A single tyrosine stands out among the alanines and polar side chains of the long, mostly helical site on this target, a TolC family protein from Gammaproteobacteria. The binder is a 73-residue minibinder that lays its first helix along the site, with the second helix adding contacts alongside. All structures and binding effects described here come from computational prediction, and none has been measured.

Target sequence: AYSSPAQDLNKRTRTTYAQLQTIRQNKDALANAIEAASIAFVYTRKEFDVGTKTTFDLLNTEQKLLDAQTQKTVNDQDEVVFVYQLLDQMGRLNNLVPMQTAQQVNNE

Starting binder sequence: MSKIIKQQYKIVDIAVDAIEELQDILEDLKDNDDGDDDDIEEVLEKAPEMQKKVKKAKKALKKQVKEELKEED

Predicted complex (target, then binder):
């Protein structure tokens, strides 16, 4: 067998790192979404107050703002989970392959 | 495809939709001769940049999915 437990764990660790980078990159997209939805809500609220928008229009823009805020919370939670998963994987990898010994273990 | 990748696509779609809705609302207000609109014009000028950043994030996500599929083979 040429695929070791350390090689498999290393691949999973690299995948976790890439997924964490995606989570972090989407933080900017979420900030833009929340800003856009917030502004849309403010202007719809003004139109509602003067009678040119309905309650349904106001609730719809409010729901979009809440959706964006909810996704920010989910993404922040995912970031924390993936950071801990990455740290755990790196700790396990260090225990199996403390630097340069993986191939020597396979020769036994 | 992992659940986290599907969640990341959902985030990008929500961002695109929110920015498009903002543009629609502000363009409608601009057309209705609402004179208190310095902020409206500023946001309308910046909205294409916001969309560009979100679409760039979507392209990066698609690229990552392709790389993960290659490594699984």
């Amino acid at each position: 067998a040429y695929s070791s437990p350390a090689q498999d764990l290393n691949k999973r660790t690299r995948t976790t790192y890439a997924q964490l980078q995606t989570i972090r990159q989407n933080k900017d997209a979420l900030a833009n979404a929340i800003e856009a939805a917030s502004i849309a809500f403010v202007y719809t609220r003004k139109e509602f107050d003067v009678g040119t928008k309905t309650t349904f229009d106001l609730l719809n823009t409010e729901q979009k703002l809440l959706d964006a805020q909810t996704q920010k919370t989910v993404n922040d939670q995912d970031e924390v989970v993936f950071v801990y998963q990455l740290l755990d994987q790196m700790g396990r990898l260090n225990n199996l392959v403390p630097m340069q010994t993986a191939q020597q273990v396979n020769n036994e | 495809m992992s659940k986290i990748i599907k969640q990341q696509y959902k985030i990008v779609d929500i961002a695109v939709d929110a920015i498009e809705e903002l543009q629609d609302i502000l363009e409608d207000l601009k057309d209705n001769d609402d004179g208190d609109d310095d902020d409206i014009e500023e946001v309308l000028e910046k909205a294409p940049e916001m969309q560009k950043k979100v679409k760039k994030a979507k392209k990066a996500l698609k690229k990552q999915v392709k790389e993960e599929l290659k490594e699984e083979d």

If the binder is given E21T, it is predicted to bind the target better. Glu21, in the binder's first helix, rests against target Lys64 and forms a salt bridge with it. The shorter, neutral threonine keeps the packing but gives up the charge pair, and binder Gln64 loses its hydrogen bonds to the target. These contacts do not explain the gain. The mutant becomes the current lead.

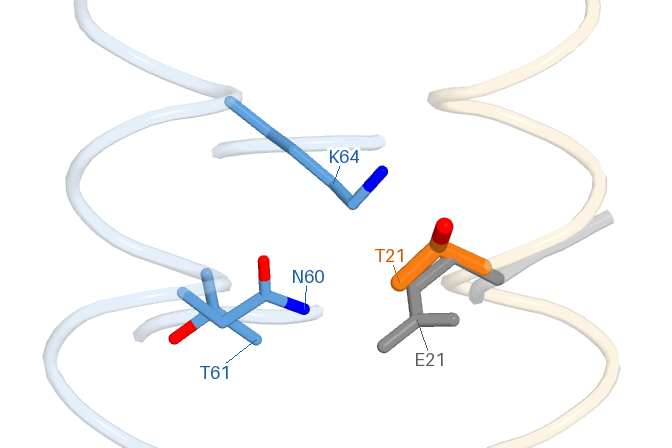
E21T is shown with the old side chain in gray, the new one in orange, and target Asn60, Thr61 and Lys64 in blue. Each close-up shows one of several predicted models, with close polar atoms joined by dashes; the discussion ignores those that don't recur across predictions.

With L29V, the binder is expected to hold the target about as firmly as the current lead does. Leu29, late in the first helix, touches target Tyr43 and Glu47, whereas valine reaches only Glu47. A new salt bridge from binder Asp28 to target Lys53 may offset the loss. Leucine stays.

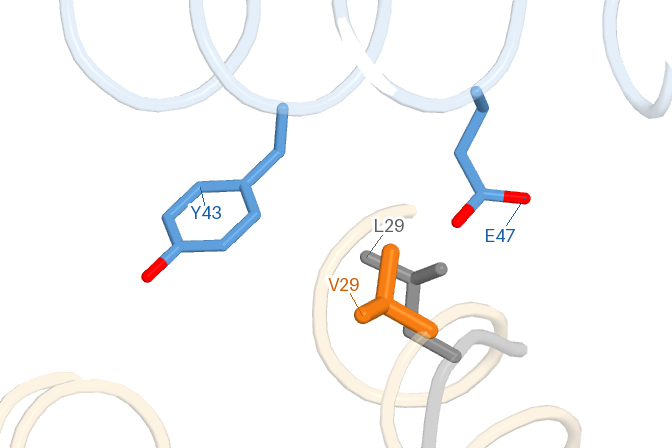
L29V is shown beside target Tyr43 and Glu47.

According to the structural model, I4L decreases binding to the target. Near the binder's N terminus, Ile4 sits among target Gln19, Ile23, Asp78 and Phe82. Leucine has the same volume but branches farther from the backbone, and it no longer meets Asp78. This patch seems to select for shape as well as hydrophobicity, and the current lead keeps isoleucine.

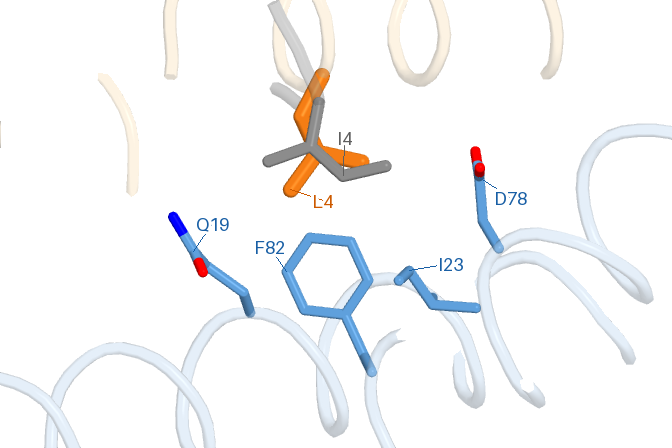
I4L is shown among target Gln19, Ile23, Asp78 and Phe82.

T21W/L26T/E68S makes predicted binding far weaker. Binder Trp21 stays against target Lys64 and adds packing and a hydrogen bond with target Thr61, but binder Thr26 loses leucine's contact with target Tyr43. Binder position 68 is marginal to the interface either way. The first helix also loses contact with target Ala36 and Ala40, perhaps because the bulky indole displaces it. No single mutation can be blamed, and all are discarded.

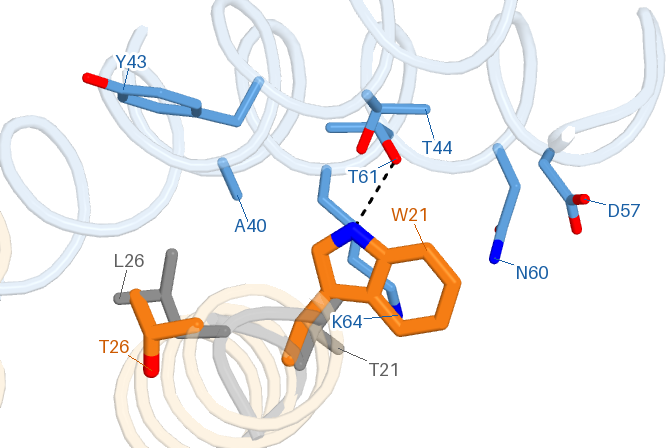
T21W/L26T is shown with target residues including Ala40, Tyr43, Thr61 and Lys64.

Note that I25V is expected to leave the complex essentially unchanged. Both isoleucine and valine at this first-helix position lie against target Ala40, so the extra carbon appears dispensable. Binder Ile14 and Asp17 pick up contacts with target Asp67 and Lys64, respectively, without evident benefit. The current lead stands.

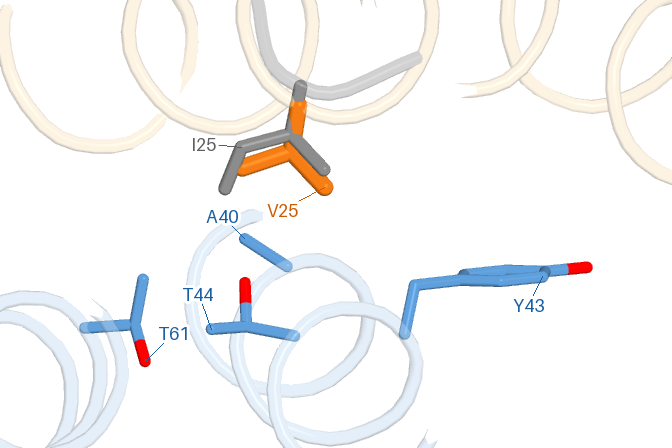
I25V is shown near target Ala40, Tyr43, Thr44 and Thr61.

If the binder is given D39N/I40V/A57P, all in its second helix, it is predicted to bind worse. Binder position 39 still grazes target Tyr43, and position 40 still leans on it. Ala57 only brushes target Asn26, while its replacement meets target Gln25. Proline lacks the amide hydrogen that a helix uses for bonding, so distortion is a plausible cause, though this mutant does not isolate it. None is kept.

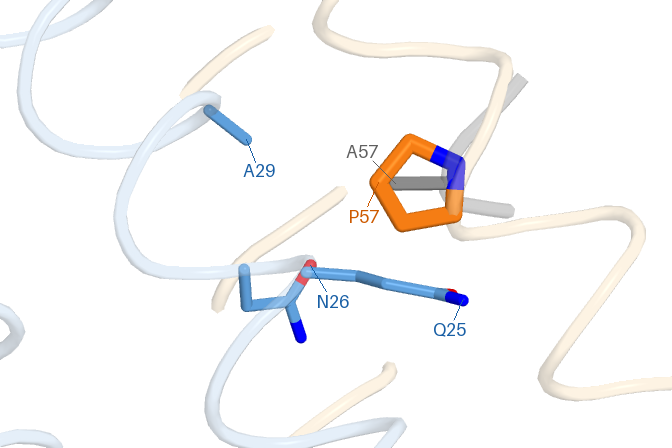
A57P is shown beside target Gln25, Asn26 and Ala29.

With I5G, the modelled binder holds the target far less firmly. Binder Ile5 only skims target Thr22, and glycine makes no lasting contact, so the direct loss is small. Contacts with target Ala29 and Tyr43 also disappear farther along the helix. Glycine's flexibility may destabilize the segment that presents binder Ile4 and Gln8. Isoleucine is retained.

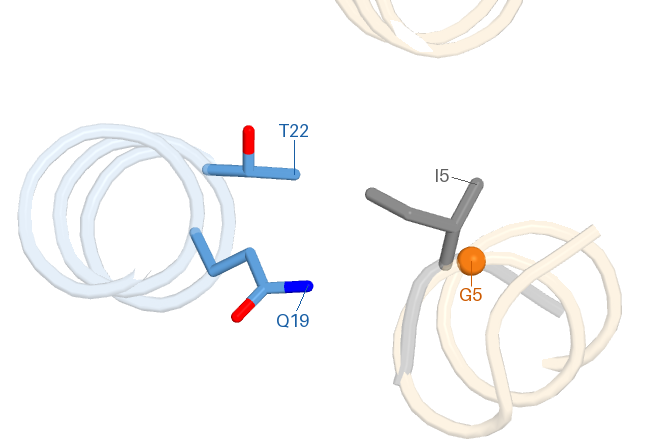
I5G is shown near target Gln19 and Thr22.

According to the structural model, L26K/E72M greatly decreases binding. Binder Lys26 gives up leucine's contact with target Tyr43, while position 72, near the binder's C terminus, stays clear of the target before and after. Contacts with target Ala29 and Ala36 also vanish. Both mutants with a polar residue at 26 fare badly, suggesting a need for hydrophobicity there, but each carries other changes. The pair is dropped.

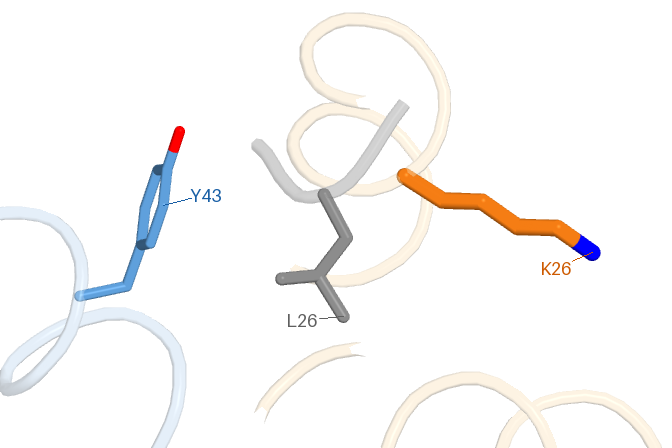
L26K is shown with target Tyr43.

I19V/I25V/L61T makes predicted binding stronger. The two first-helix valines preserve the isoleucines' contacts with target Ala36 and Ala40. In the second helix, binder Thr61 keeps leucine's contact with target Thr22 and adds a hydrogen bond to target Asn26. A hydroxyl plausibly suits this polar patch, and I25V alone is neutral, but the credit cannot be assigned with certainty. Binder Leu26 no longer meets target Tyr43, so that contact is apparently not essential. This mutant becomes the current lead.

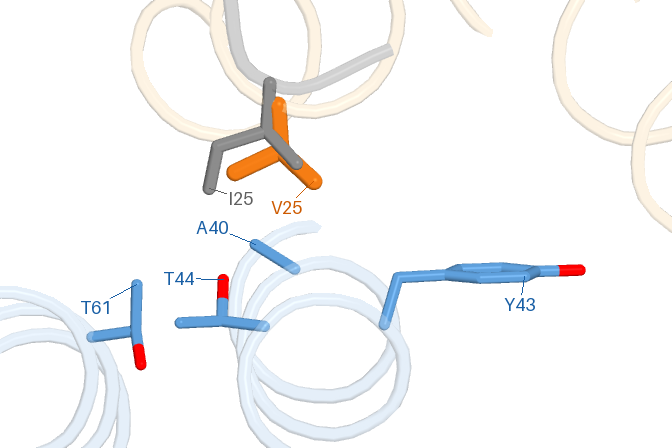
I25V is shown with target Ala40, Tyr43, Thr44 and Thr61.

Note that I11A/D28W, both in the first helix, is expected to strengthen the complex. Binder Ile11 touches target Asn26, Leu30, Gln71 and Asn75, whereas alanine keeps only Leu30. At binder position 28, a salt bridge to target Lys53 gives way to tryptophan packing across target Glu47, Thr52 and Lys53. The broad ring may cover the nonpolar parts of these side chains, while alanine may ease crowding among the amides. Their effects cannot be separated, and both pass into the current lead.

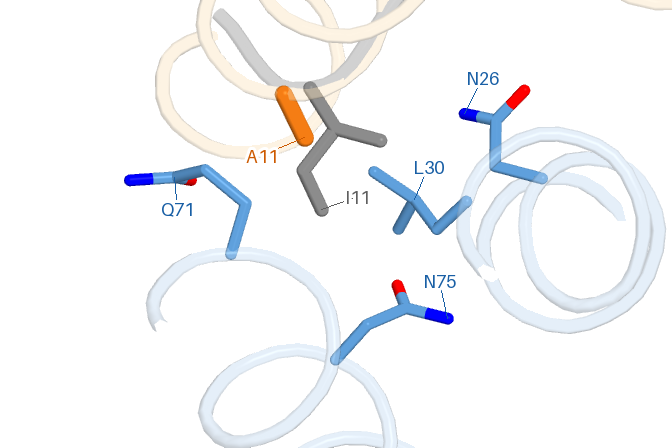
I11A is shown among target Asn26, Leu30, Gln71 and Asn75.

If the binder is given L22F/D34S, it is predicted to bind much as before. Phe22, midway along the first helix, covers target Ala36, Ile39 and Ala40 just as leucine does, so this nonpolar patch seems to accept either. In the binder's loop, Asp34 has no regular partner and serine only grazes target Glu47. Neither mutation is adopted.

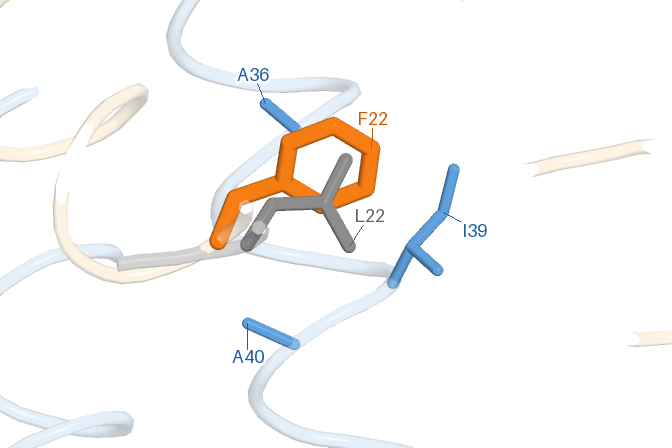
L22F is shown against target Ala36, Ile39 and Ala40.

With D34T, the modelled binder holds the target about as firmly. Neither side chain at this loop position makes a lasting contact with the target, which probably explains why removing the charge matters so little. The current lead is unchanged.

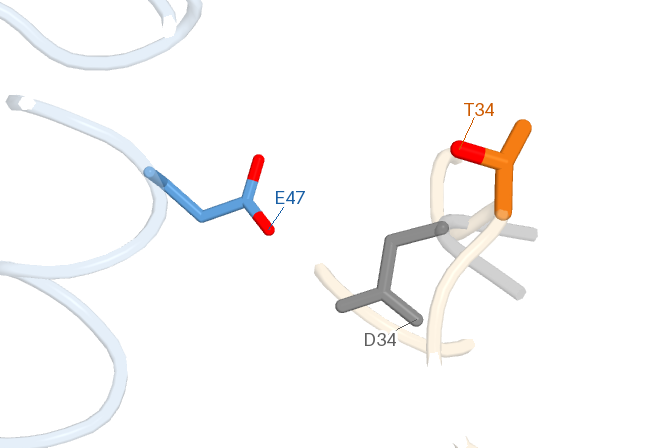
D34T is shown with target Glu47.

According to the structural model, K10L leaves binding largely unaffected. In the current lead, Lys10 of the first helix only brushes target Gln71, and leucine does the same. Added hydrophobicity presumably earns little where there is no surface to bury it against. Lysine stays.

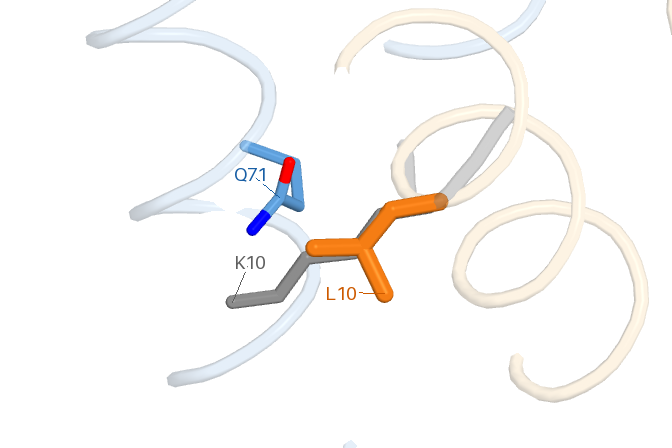
K10L is shown beside target Gln71.

V25L/V54M/T61N makes computed binding far weaker. Binder Leu25 keeps target Ala40 and also reaches Tyr43, while binder Met54 presses on target Ala29 and Asn32, which valine only skims. Binder Asn61 retains the hydrogen bond to target Asn26 but loses the packing against Thr22. A hydrogen bond from binder Asp39 to target Tyr43 also goes. The larger side chains may disturb a close fit, although their individual effects are unknown. The mutant is set aside.

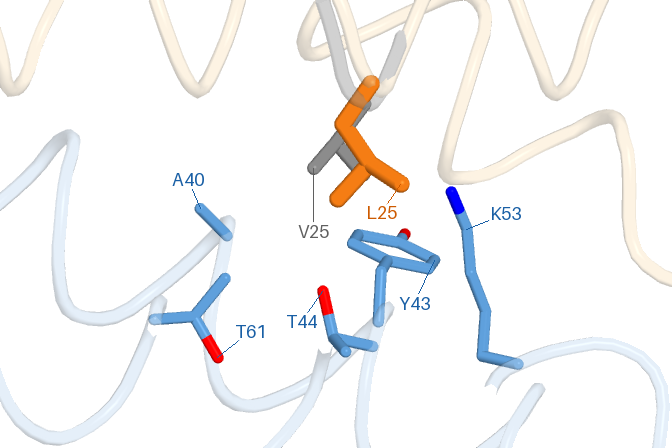
V25L is shown with target residues including Ala40, Tyr43 and Thr44.

Note that Q7R/L29V/E67K is expected to leave the complex about as strong. Binder position 7 stays against target Val74 and trades a hydrogen bond with target Gln71 for a salt bridge with Asp78. Binder Val29 keeps target Tyr43 but loses Glu47, and binder position 67 remains off the interface. Gains and losses may cancel, and the current lead stands.

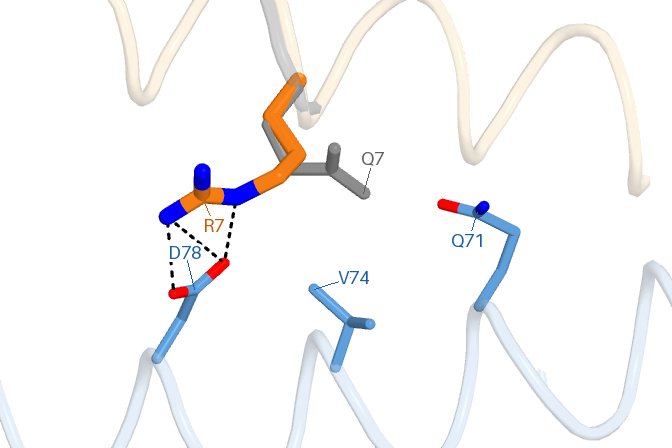
Q7R is shown near target Gln71, Val74 and Asp78.

If the binder is given N32K/D34T, it is predicted to bind about the same. At the end of the binder's first helix, Asn32 has no steady partner, while lysine forms a salt bridge with target Glu47. Binder position 34 again stays free. Exposed charge pairs compete with water, which may explain the lack of benefit. Neither change is kept.

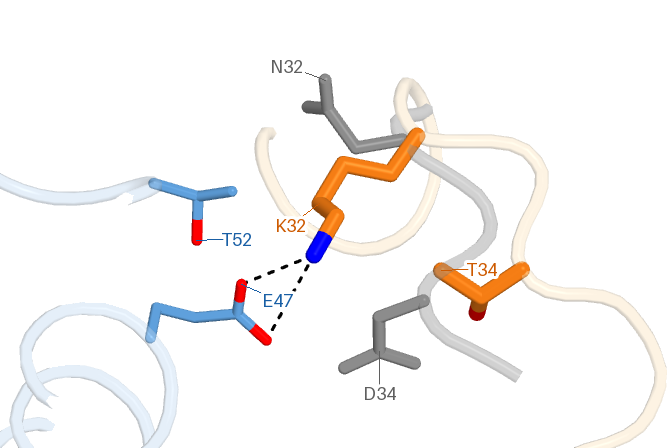
N32K/D34T is shown near target Glu47 and Thr52.

The best design overall carries I11A/I19V/E21T/I25V/D28W/L61T. It is predicted to bind far better than the starting binder, and its interface is modelled with confidence.

Final binder sequence: MSKIIKQQYKAVDIAVDAVETLQDVLEWLKDNDDGDDDDIEEVLEKAPEMQKKVKKAKKATKKQVKEELKEED

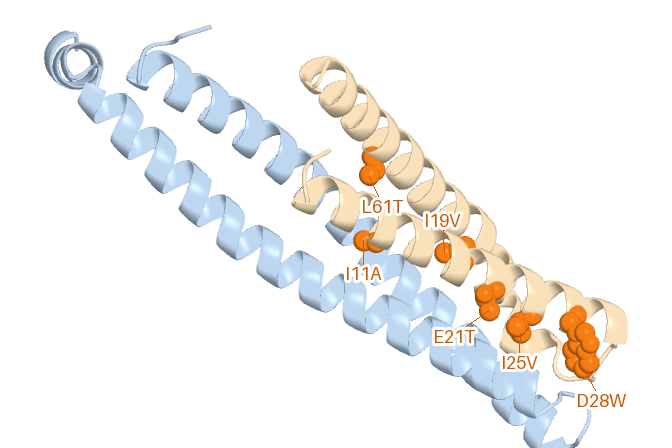
The final complex is shown with the target in pale blue, the binder in pale orange, and side chains that differ from the start as orange spheres.

The predictions favor a binder whose first helix follows the changing surface of the target. At one end, binder Ile4 fits beside target Ile23 and Phe82, with binder Ile5 next to it, while binder Gln7 and Gln8 hydrogen-bond to target amides. Through the middle, the binder's compact Ala11, Ala18, Val19 and Val25, together with Leu22, meet an alanine-rich nonpolar stretch, and threonine is preferred to glutamate at 21, opposite target Lys64.

At the other end, the favored binder lays Trp28 across target Glu47, Thr52 and Lys53, and its Leu29, Asp39 and Ile40 surround target Tyr43. Its second helix also offers Thr61 for both packing and hydrogen bonding. The support for Ala11, Val19, Trp28 and Thr61 comes only from combined mutations.

The predictions argue directly against leucine at binder position 4 and glycine at 5. Less certainly, they disfavor a polar residue at 26, proline at 57, and extra bulk at 21, 25 or 54. New salt bridges and changes at the fringe bring little predicted gain, so a close fit on well-formed helices appears to matter more than adding contacts.